# Shaping an antibody against a putative quinol monooxygenase

A lysine reaches out from a helix of the target, a putative quinol monooxygenase from Methanobrevibacter. Around it lie an aspartate, a hydrophobic patch and a neighbouring strand. The binder is an antibody Fv with heavy (HC) and light (LC) chains. Every structure and outcome here is computed, not measured.

Target: MLLVFAKLIPVNGKDKEIIEEALTLVEETRKEAANIEYNFDKDVEDGTYLFIEKWEDMDGLNKHLISKHFKAFDTNIKAFSKDMDIKVFNAESVNLYE

Starting binder: VH: QVQLQESGPGLVKPSETLSLTCTVSGGSKDELLVELGWIRQPPGKGLEWIGSIINGEDIHYNPSLKSRVTISVDTSKNQFSLKMNSMTAADTAVYYCARGSGPPGGGIGILTGIGLEYWGQGTLVTVSS VL: QSALTQPPSVSGAPGQRVAISCTGSSANIGGGNGVHWYQQLPRTAPKLLIYGNNKRHSGVPDRFSGSQSGTSASLVITGLQPEDEADYFCQSWDDSLDASVFGTGTKVTVL

Modelled complex:
């Protein structure tokens, strides 16, 4: 399982535009067979945005990143973003109470 | 370590098809958005991008060459290939294969990849009767 | 189309600073697509120096630096050394062409 953190540094005053593009991406991404989880969050302290994602494997993540809905997001978000950073980890779930 | 090696004929006749193969050794199967590309350089001139294939399936070609170029991948042999039809003397050049990661563009506009990190040594292809 | 425009040549004495411009358009450098820089020593394959406008590739000395502003990019070499004599190429993705474009190339001569 892959765990992905994608941080987005916004252009000031573009929150509405960012949220609209991100929610469209979330909706389409959850339809992908390899997507386990796909969430979009805002940091209340510094105003940056975070995608938190879980994927079956690297093949699934790579197919996502060349998909039409990701390419559309990537193109449209350029005007509203200062920077984006992506970190990917191999991860396994642990049961805290077992 | 990733290594690339071009192979194919050094001499091609006018109007014939060039066929080159690049063998890729090393690297990790956990790499994101692997780019495999072909670049050429006429003697004494600059670099010209021919085309790239991303993650083995997303293909992009130089628009000026697109009508006569085909790039393909054989994952079972860790190879990718270039075919270029209708060769002329203007196509005489050193042909490089290269490997990189990150966006060739169009797919990840705000994400900056590493570019073409690994290059083959190049192979001179001469088009002469 | 399409090459990014670079000066054909620049020169400097050892220890001096040289700058290489790379001029593009809103469809490539100005579109937020990263600029990569390559060094090509005589009779060798190109070598990645700078990626993503300003990030040095592994093993590249800190006397090489890159920047981007508007539709243009720049590679700066400080403390110029004889081994820096080479051809230098910029590269960027062009959104309108759906294609990668290289710069015209700049020969750096160390006097």
């Amino acid at each position: 399982m892959l765990l992905v953190f994608a941080k987005l540094i916004p252009v000031n005053g573009k929150d509405k535009e960012i949220i609209e593009e991100a929610l469209t991406l979330v909706e389409e991404t959850r339809k992908e067979a390899a997507n386990i989880e796909y969430n979009f969050d805002k940091d209340v302290e510094d105003g940056t945005y975070l995608f938190i994602e879980k994927w079956e494997d690297m093949d699934g993540l790579n197919k996502h990143l060349i998909s039409k809905h990701f390419k559309a997001f990537d193109t449209n978000i350029k005007a509203f973003s200062k920077d984006m950073d992506i970190k990917v980890f191999n991860a396994e779930s642990v049961n805290l109470y077992e | 370590q990733v290594q690339l090696q071009e192979s194919g004929p050094g001499l091609v006749k006018p109007s014939e098809t060039l066929s080159l193969t690049c063998t890729v050794s090393g690297g990790s199967k956990d790499e994101l958005l692997v780019e495999l590309g072909w670049i050429r350089q006429p003697p004494g001139k600059g670099l010209e991008w021919i085309g790239s294939i991303i993650n083995g399936e997303d293909i992009h070609y130089n628009p000026s060459l697109k009508s006569r170029v085909t790039i393909s991948v054989d994952t079972s042999k860790n190879q990718f290939s270039l075919k270029m039809n209708s060769m002329t003397a203007a196509d005489t050049a050193v042909y490089y294969c290269a490997r990189g990661s990150g966006p060739p563009g169009g797919g990840i506009g705000i994400l900056t990849g590493i570019g073409l990190e690994y290059w083959g040594q190049g192979t001179l292809v001469t088009v002469s009767s | 189309q399409s090459a990014l425009t670079q000066p054909p040549s620049v020169s400097g004495a050892p220890g001096q600073r040289v700058a290489i411009s790379c001029t593009g358009s809103s469809a490539n450098i100005g579109g937020g697509n990263g600029v990569h820089w390559y060094q090509q020593l005589p009779r060798t394959a190109p070598k990645l120096l700078i990626y993503g406008n300003n990030k040095r590739h592994s093993g590249v000395p800190d006397r090489f630096s890159g920047s981007q502003s508007g539709t243009s990019a720049s590679l700066v070499i400080t403390g110029l050394q004889p081994e820096d004599e080479a051809d230098y190429f910029c590269q960027s993705w062009d959104d309108s062409l759906d294609a990668s474009v290289f710069g015209t190339g700049t020969k750096v001569t160390v006097l």

Numbering is sequential along each chain, and residues without HC or LC belong to the target. Each step alters the incumbent, the best design so far.

## Step 1

What happens on changing HC leucine 33 to histidine and LC glycine 31 to tyrosine? The CDR-H1 leucine rests on Leu65, its backbone hydrogen-bonding to Asn62; the CDR-L1 glycine grazes Lys78.

Prediction: Computed binding goes down sharply, with no reliable pose. A polar ring may suit Leu65 poorly, or tyrosine may crowd the interface.

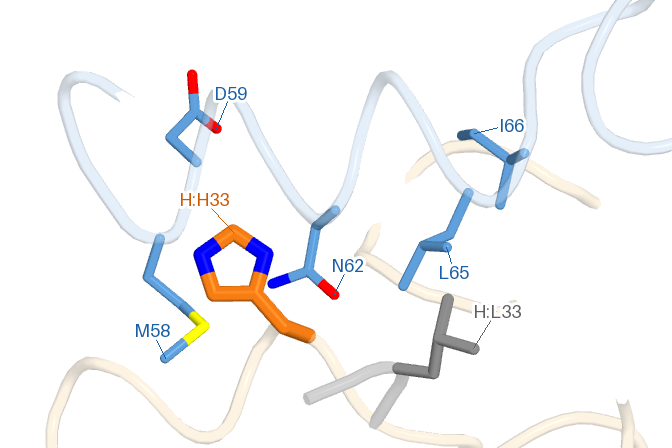
HC leucine 33 to histidine near Asn62 and Leu65, overlaid on the earlier pose, with the old side chain gray, the new orange and target residues blue. Only one of the repeated predictions is pictured each time, with dashes for its possible hydrogen bonds; the text goes by what most predictions agree on, which may be fewer bonds.

## Step 2

What about HC leucine 33 to serine, aspartate 58 to tyrosine and glycine 106 to tryptophan? The leucine covers Leu65. The CDR-H2 aspartate touches Ile66 and pairs with Lys71, which the CDR-H3 glycine brushes.

Prediction: The variant comes out behind, its placement uncertain. Losing both hydrophobic cover and a complementary charge is a plausible cause.

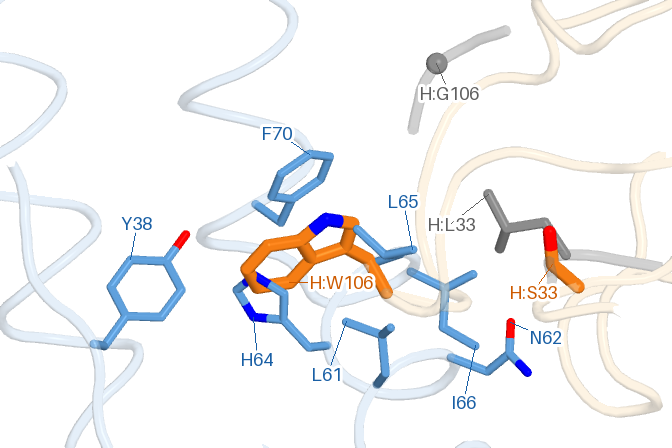
HC glycine 106 to tryptophan and leucine 33 to serine, overlaid on the earlier pose near Asn62, Leu65 and Phe70.

## Step 3

How do HC isoleucine 108 to valine and LC asparagine 33 to arginine fare? The CDR-H3 isoleucine meets Phe70 and bonds through its backbone to Asp74; the asparagine hydrogen-bonds to Lys78.

Prediction: Computed binding is about unchanged, and the incumbent stays. Valine has no stable contact. Arginine forms a salt bridge with Asp74 but approaches the positive Lys78, so attraction and repulsion may cancel.

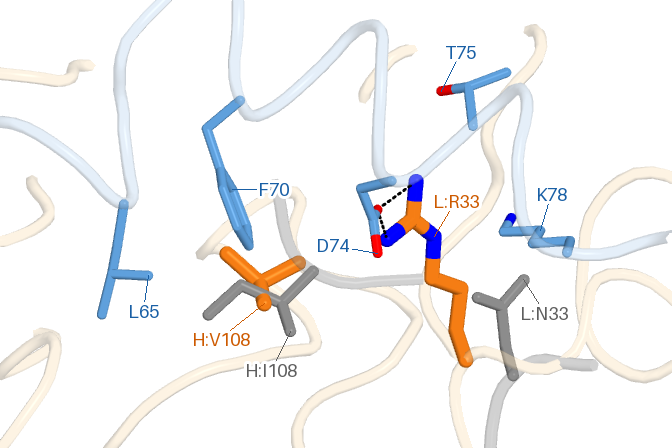
HC isoleucine 108 to valine and LC asparagine 33 to arginine near Phe70, Asp74 and Lys78.

## Step 4

What follows from HC leucine 36 to glutamate, serine 101 to threonine and glycine 109 to serine? Only the glycine has a steady contact, a backbone hydrogen bond to Asp74.

Prediction: Computed binding goes up greatly, and all three substitutions enter the incumbent. HC Ser109 hydrogen-bonds to Asp74 and leans on Lys78, while the other two remain uninvolved. The pose shifts: HC Gly107 pairs backbones with Met84, HC Asn55 bonds to Asn62's backbone, and HC Leu111 leaves Ile86. A small hydroxyl suits this charged spot, though serine's share is not isolated.

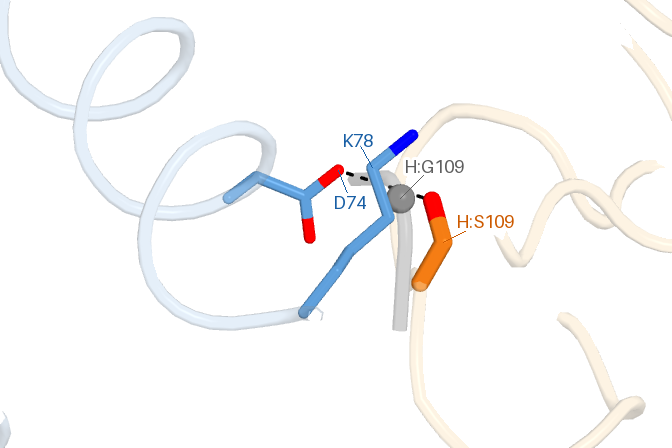
HC glycine 109 to serine beside Asp74 and Lys78.

## Step 5

What if we change HC serine 109 to tyrosine and LC glycine 32 to glutamine? The serine engages Asp74 and Lys78, and the glycine skims Lys78.

Prediction: The pair is predicted to weaken binding. Both newcomers make only glancing contact, and the backbones of HC Ile110 and Leu111 lose their bonds to Asp74. The ring probably displaces the loop.

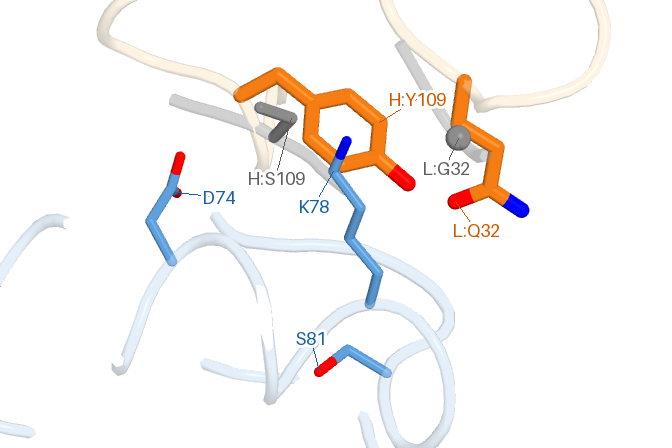
HC serine 109 to tyrosine and LC glycine 32 to glutamine near Asp74, Lys78 and Ser81.

## Step 6

Where do HC leucine 33 to serine and LC glycine 32 to valine lead? The leucine contacts Asn62 and Leu65; the glycine hardly reaches Lys78.

Prediction: This design falls far behind, without a dependable pose. Serine is probably too small and polar to cover Leu65, although valine may also strain its loop.

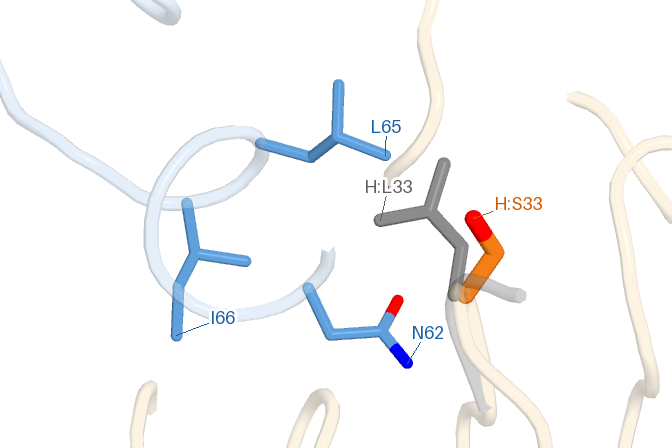
HC leucine 33 to serine, overlaid on the earlier pose by Asn62, Leu65 and Ile66.

## Step 7

What comes of HC proline 103 to isoleucine, proline 104 to valine and isoleucine 108 to glycine? In CDR-H3, the first proline touches Ile86, the second has no regular partner, and the isoleucine now lies on Lys78.

Prediction: Computed binding goes down. HC Ile103 reaches Leu65 and Ile86, but HC Gly108 only skims the target and the backbone pairing with Met84 disappears. The loop may be too flexible in this setting.

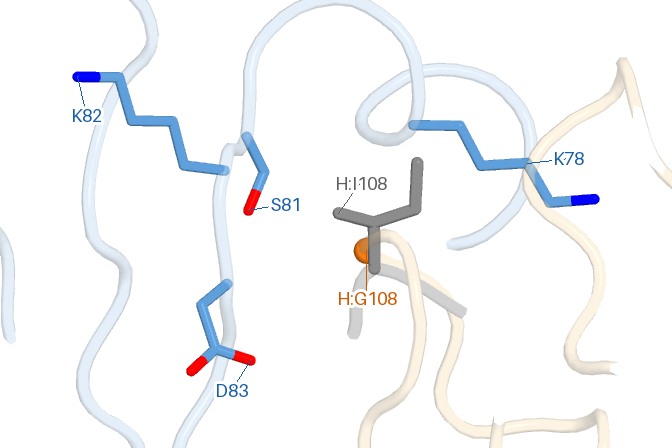
HC isoleucine 108 to glycine near Lys78, Ser81 and Asp83.

## Step 8

How does the complex respond to HC isoleucine 108 to tyrosine and LC aspartate 95 to tyrosine? Both old residues meet Lys78, the CDR-L3 aspartate through a salt bridge.

Prediction: Modelled binding drops steeply. HC Tyr108 merely brushes Asp74, LC Tyr95 makes no lasting contact, and the Met84 pairing goes. Depriving Lys78 of its countercharge likely contributes.

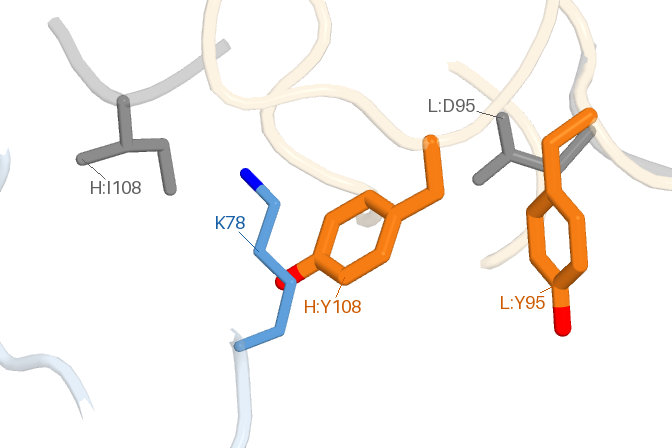
HC isoleucine 108 to tyrosine and LC aspartate 95 to tyrosine near Lys78, with the old binder overlaid on the new pose.

## Step 9

What about HC leucine 32 to phenylalanine, HC leucine 111 to lysine and LC asparagine 33 to leucine? The first leucine contacts Leu61 and Leu65; the second, Phe70, Lys71 and Asp74. The asparagine bonds to Lys78.

Prediction: The trio is expected to weaken binding greatly, and no trustworthy pose emerges. Lysine would bring positive charge beside Lys71, and leucine's side chain cannot hydrogen-bond to Lys78; either could matter.

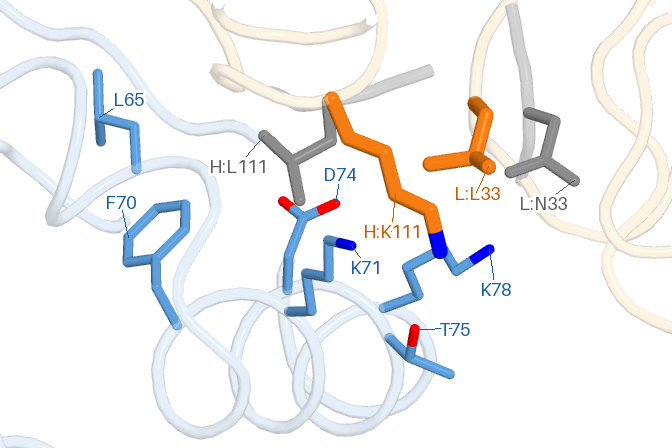
HC leucine 111 to lysine and LC asparagine 33 to leucine, overlaid on the earlier pose near Phe70, Lys71 and Lys78.

## Step 10

What do HC serine 109 to glycine and LC asparagine 33 to glutamine do? The old residues hydrogen-bond to Asp74 and Lys78, respectively.

Prediction: The incumbent stays ahead. Both bonds fade to light contact, and the Met84 pairing is lost. This supports a role for the serine hydroxyl, though the longer glutamine could also be responsible.

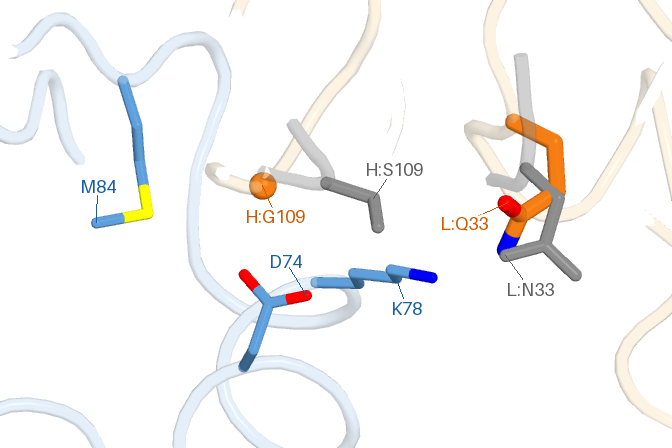
HC serine 109 to glycine and LC asparagine 33 to glutamine near Asp74, Lys78 and Met84.

## Step 11

Suppose we change HC isoleucine 108 to tyrosine, HC serine 109 to leucine and LC glycine 31 to isoleucine? All three touch Lys78, the glycine by a backbone bond, and the serine also holds Asp74.

Prediction: Computed binding goes down a long way. Tyrosine touches Lys78 and bonds to Ser81's backbone, leucine turns to Phe70 and Ile86, and isoleucine disengages. The loop's bonds to Asp74 vanish, and the new packing apparently cannot replace them.

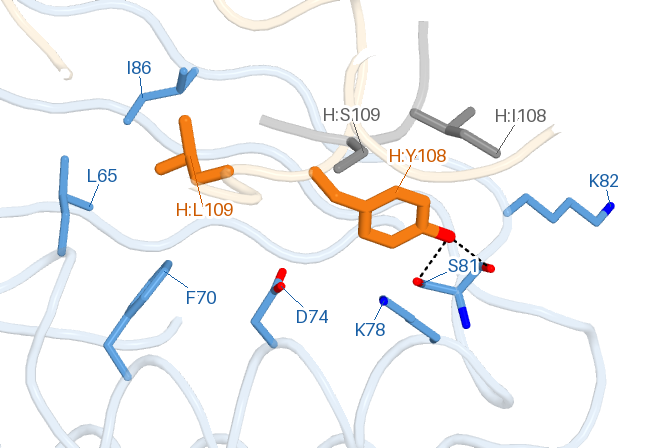
HC isoleucine 108 to tyrosine and serine 109 to leucine near Phe70, Asp74 and Lys78, with the old binder overlaid on the new pose.

## Step 12

How do HC proline 103 to serine and isoleucine 110 to tyrosine compare? The proline meets Ile86; the isoleucine lies against Met84, its backbone bonded to Asp74.

Prediction: They come out far behind. Serine loses touch, tyrosine settles on Leu65 and Ile86, and backbone bonds to Asp74 and Met84 break. The bulkier ring may push the loop out of position.

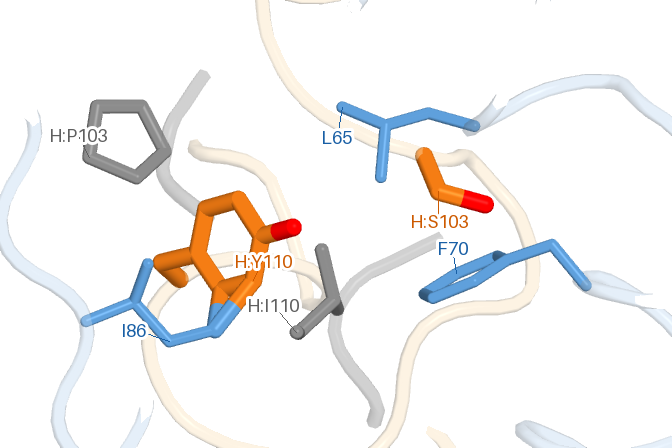
HC isoleucine 110 to tyrosine and proline 103 to serine near Leu65, Phe70 and Ile86, with the old binder overlaid on the new pose.

## Step 13

What results from HC leucine 33 to lysine and glycine 107 to proline? The leucine covers Leu65, and the glycine pairs backbones with Met84.

Prediction: Expected binding is much weaker, with no convincing pose. Lysine brings charge to a hydrophobic patch, while proline restricts the backbone and lacks an amide hydrogen. Both are plausible culprits.

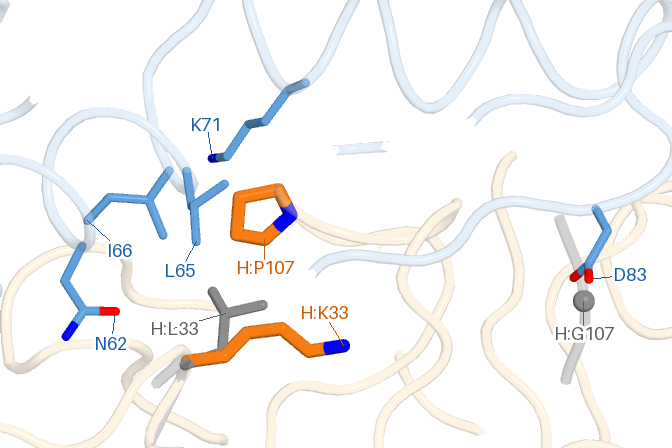
HC glycine 107 to proline and leucine 33 to lysine, overlaid on the earlier pose near Leu65 and Asp83.

## Step 14

And HC glutamate 31 to isoleucine with LC aspartate 95 to glutamine? The glutamate's backbone bonds to Asn62, and the aspartate pairs with Lys78.

Prediction: Computed binding falls heavily. The Asn62 bond survives, but glutamine offers Lys78 only a neutral hydrogen bond, and CDR-H3 loses bonds to Met84 and Asp74. As in step 8, the charge seems important.

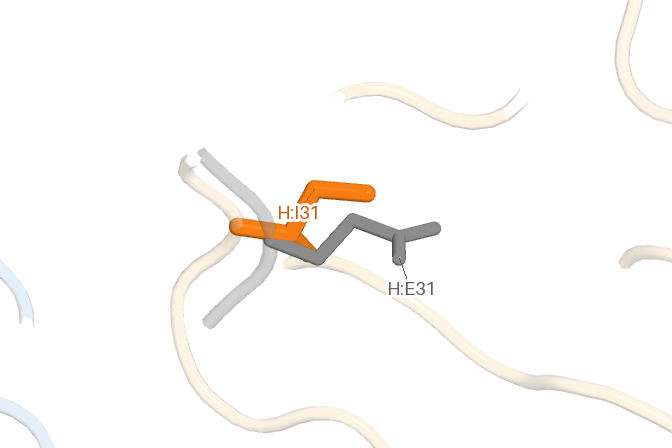
HC glutamate 31 to isoleucine, with no target residue near enough to draw.

## Step 15

What is the effect of HC glutamate 35 to leucine and proline 103 to isoleucine? The glutamate has no consistent contact, and the proline touches Ile86.

Prediction: The pair comes out ahead and joins the incumbent. Isoleucine keeps the Ile86 contact, while HC Leu32 gains Met58, HC Glu57 gains Ile66 and HC Ile110 gains Phe70. HC Leu35 has no steady target partner, so any effect is probably indirect.

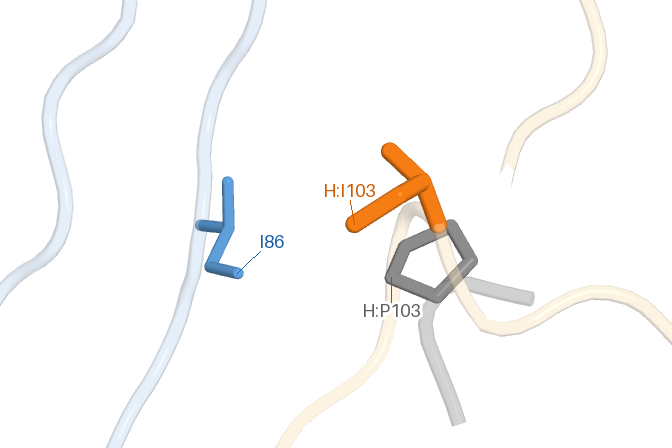
HC proline 103 to isoleucine beside Ile86.

## Step 16

What of HC leucine 33 to valine and LC glycine 31 to aspartate? The leucine engages Asn62 and Leu65, while the glycine just reaches Lys78.

Prediction: These are predicted to weaken binding severely. Valine scarcely touches either partner, and aspartate forms no salt bridge with Lys78. Hydrophobicity alone may not suffice without leucine's reach.

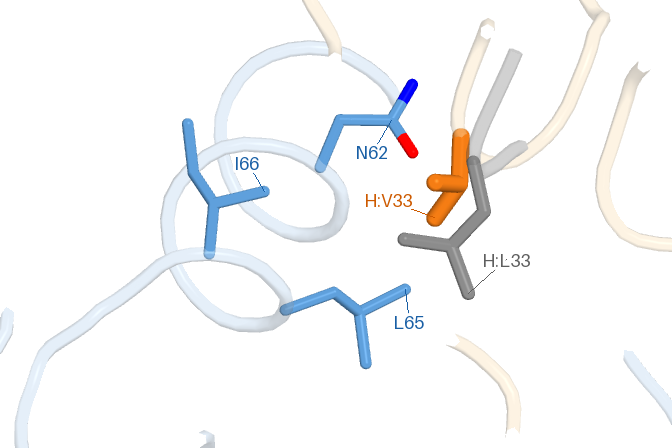
HC leucine 33 to valine near Asn62, Leu65 and Ile66.

## Step 17

How do HC glycine 105 to arginine and leucine 111 to isoleucine perform? The glycine skims Met84, Asp85 and Ile86; the leucine nestles against Phe70, Lys71 and Asp74.

Prediction: Computed binding goes down. Arginine only grazes Met84. Isoleucine keeps the backbone bond to Asp74 but stops packing against it, and HC Gly107 releases Asp83 and Met84. Either substitution could distort the loop.

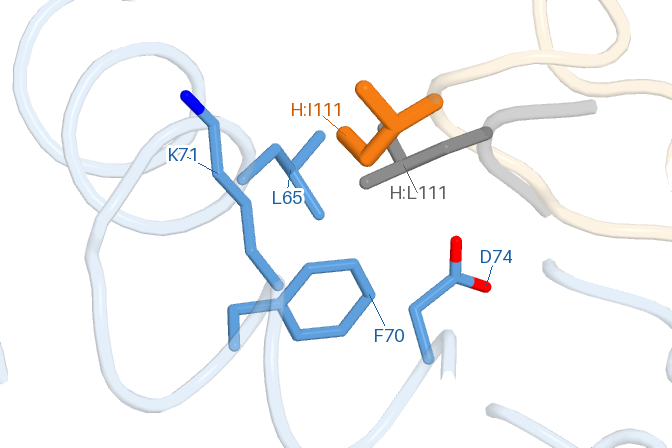
HC leucine 111 to isoleucine near Phe70, Lys71 and Asp74.

## Step 18

What happens with HC proline 104 to valine and isoleucine 108 to glycine? The proline has no steady partner, and the isoleucine rests on Lys78.

Prediction: The pair is predicted to strengthen binding and is kept. Valine stays uninvolved, glycine lightly follows the surface from Ile77 to Met84, and HC Leu32 gains Ile86. This design differs from step 7's only by HC Leu35, so that residue seems to determine how the loop changes fare. Its contacts do not explain why.

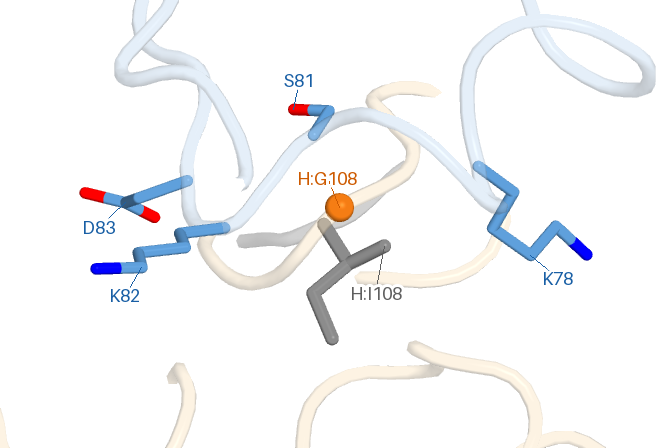
HC isoleucine 108 to glycine beside Lys78, Ser81, Lys82 and Asp83.

## What the target wants

The best design combines steps 4, 15 and 18. It is predicted to bind far better than the start, with a confidently modelled interface.

Final binder: VH: QVQLQESGPGLVKPSETLSLTCTVSGGSKDELLVLEGWIRQPPGKGLEWIGSIINGEDIHYNPSLKSRVTISVDTSKNQFSLKMNSMTAADTAVYYCARGTGIVGGGGSILTGIGLEYWGQGTLVTVSS VL: QSALTQPPSVSGAPGQRVAISCTGSSANIGGGNGVHWYQQLPRTAPKLLIYGNNKRHSGVPDRFSGSQSGTSASLVITGLQPEDEADYFCQSWDDSLDASVFGTGTKVTVL

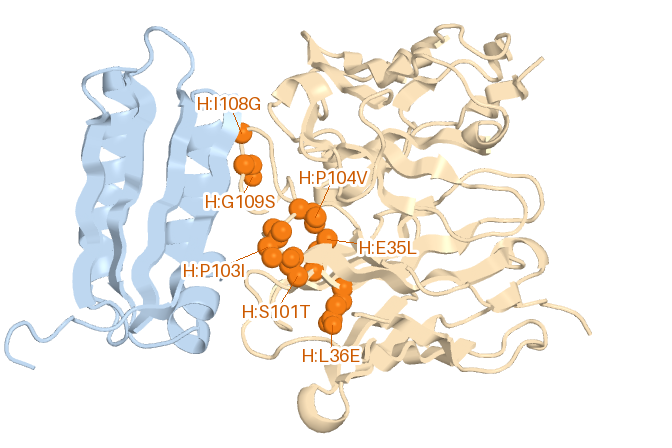
The final complex, with the target pale blue, the binder pale orange and side chains that differ from the start as orange spheres.

Substitutions always came in groups, so single-position lessons are inferences. On the hydrophobic patch, the predictions favor aliphatic side chains: HC Leu32 and Leu33 over Leu65, and HC Ile110 and Leu111 against Phe70.

Charged residues favor matched partners. Lys78 takes LC Asp95 and Asn33, Lys71 takes HC Asp58, and Asp83 takes LC Lys55. Asp74 accepts hydrogen bonds from the small HC Ser109 and the backbones of HC Ile110 and Leu111. Asn62 is held by HC Asn55 and the CDR-H1 backbone, while HC Gly107 lies close enough to pair with Met84's backbone.

The predictions argue against replacing HC Leu33, neutralizing LC Asp95, putting proline at HC 107 or placing aromatic rings at HC 108 to 110. They favor glycine at HC 108 only in context, alongside HC Leu35, Ile103 and Val104.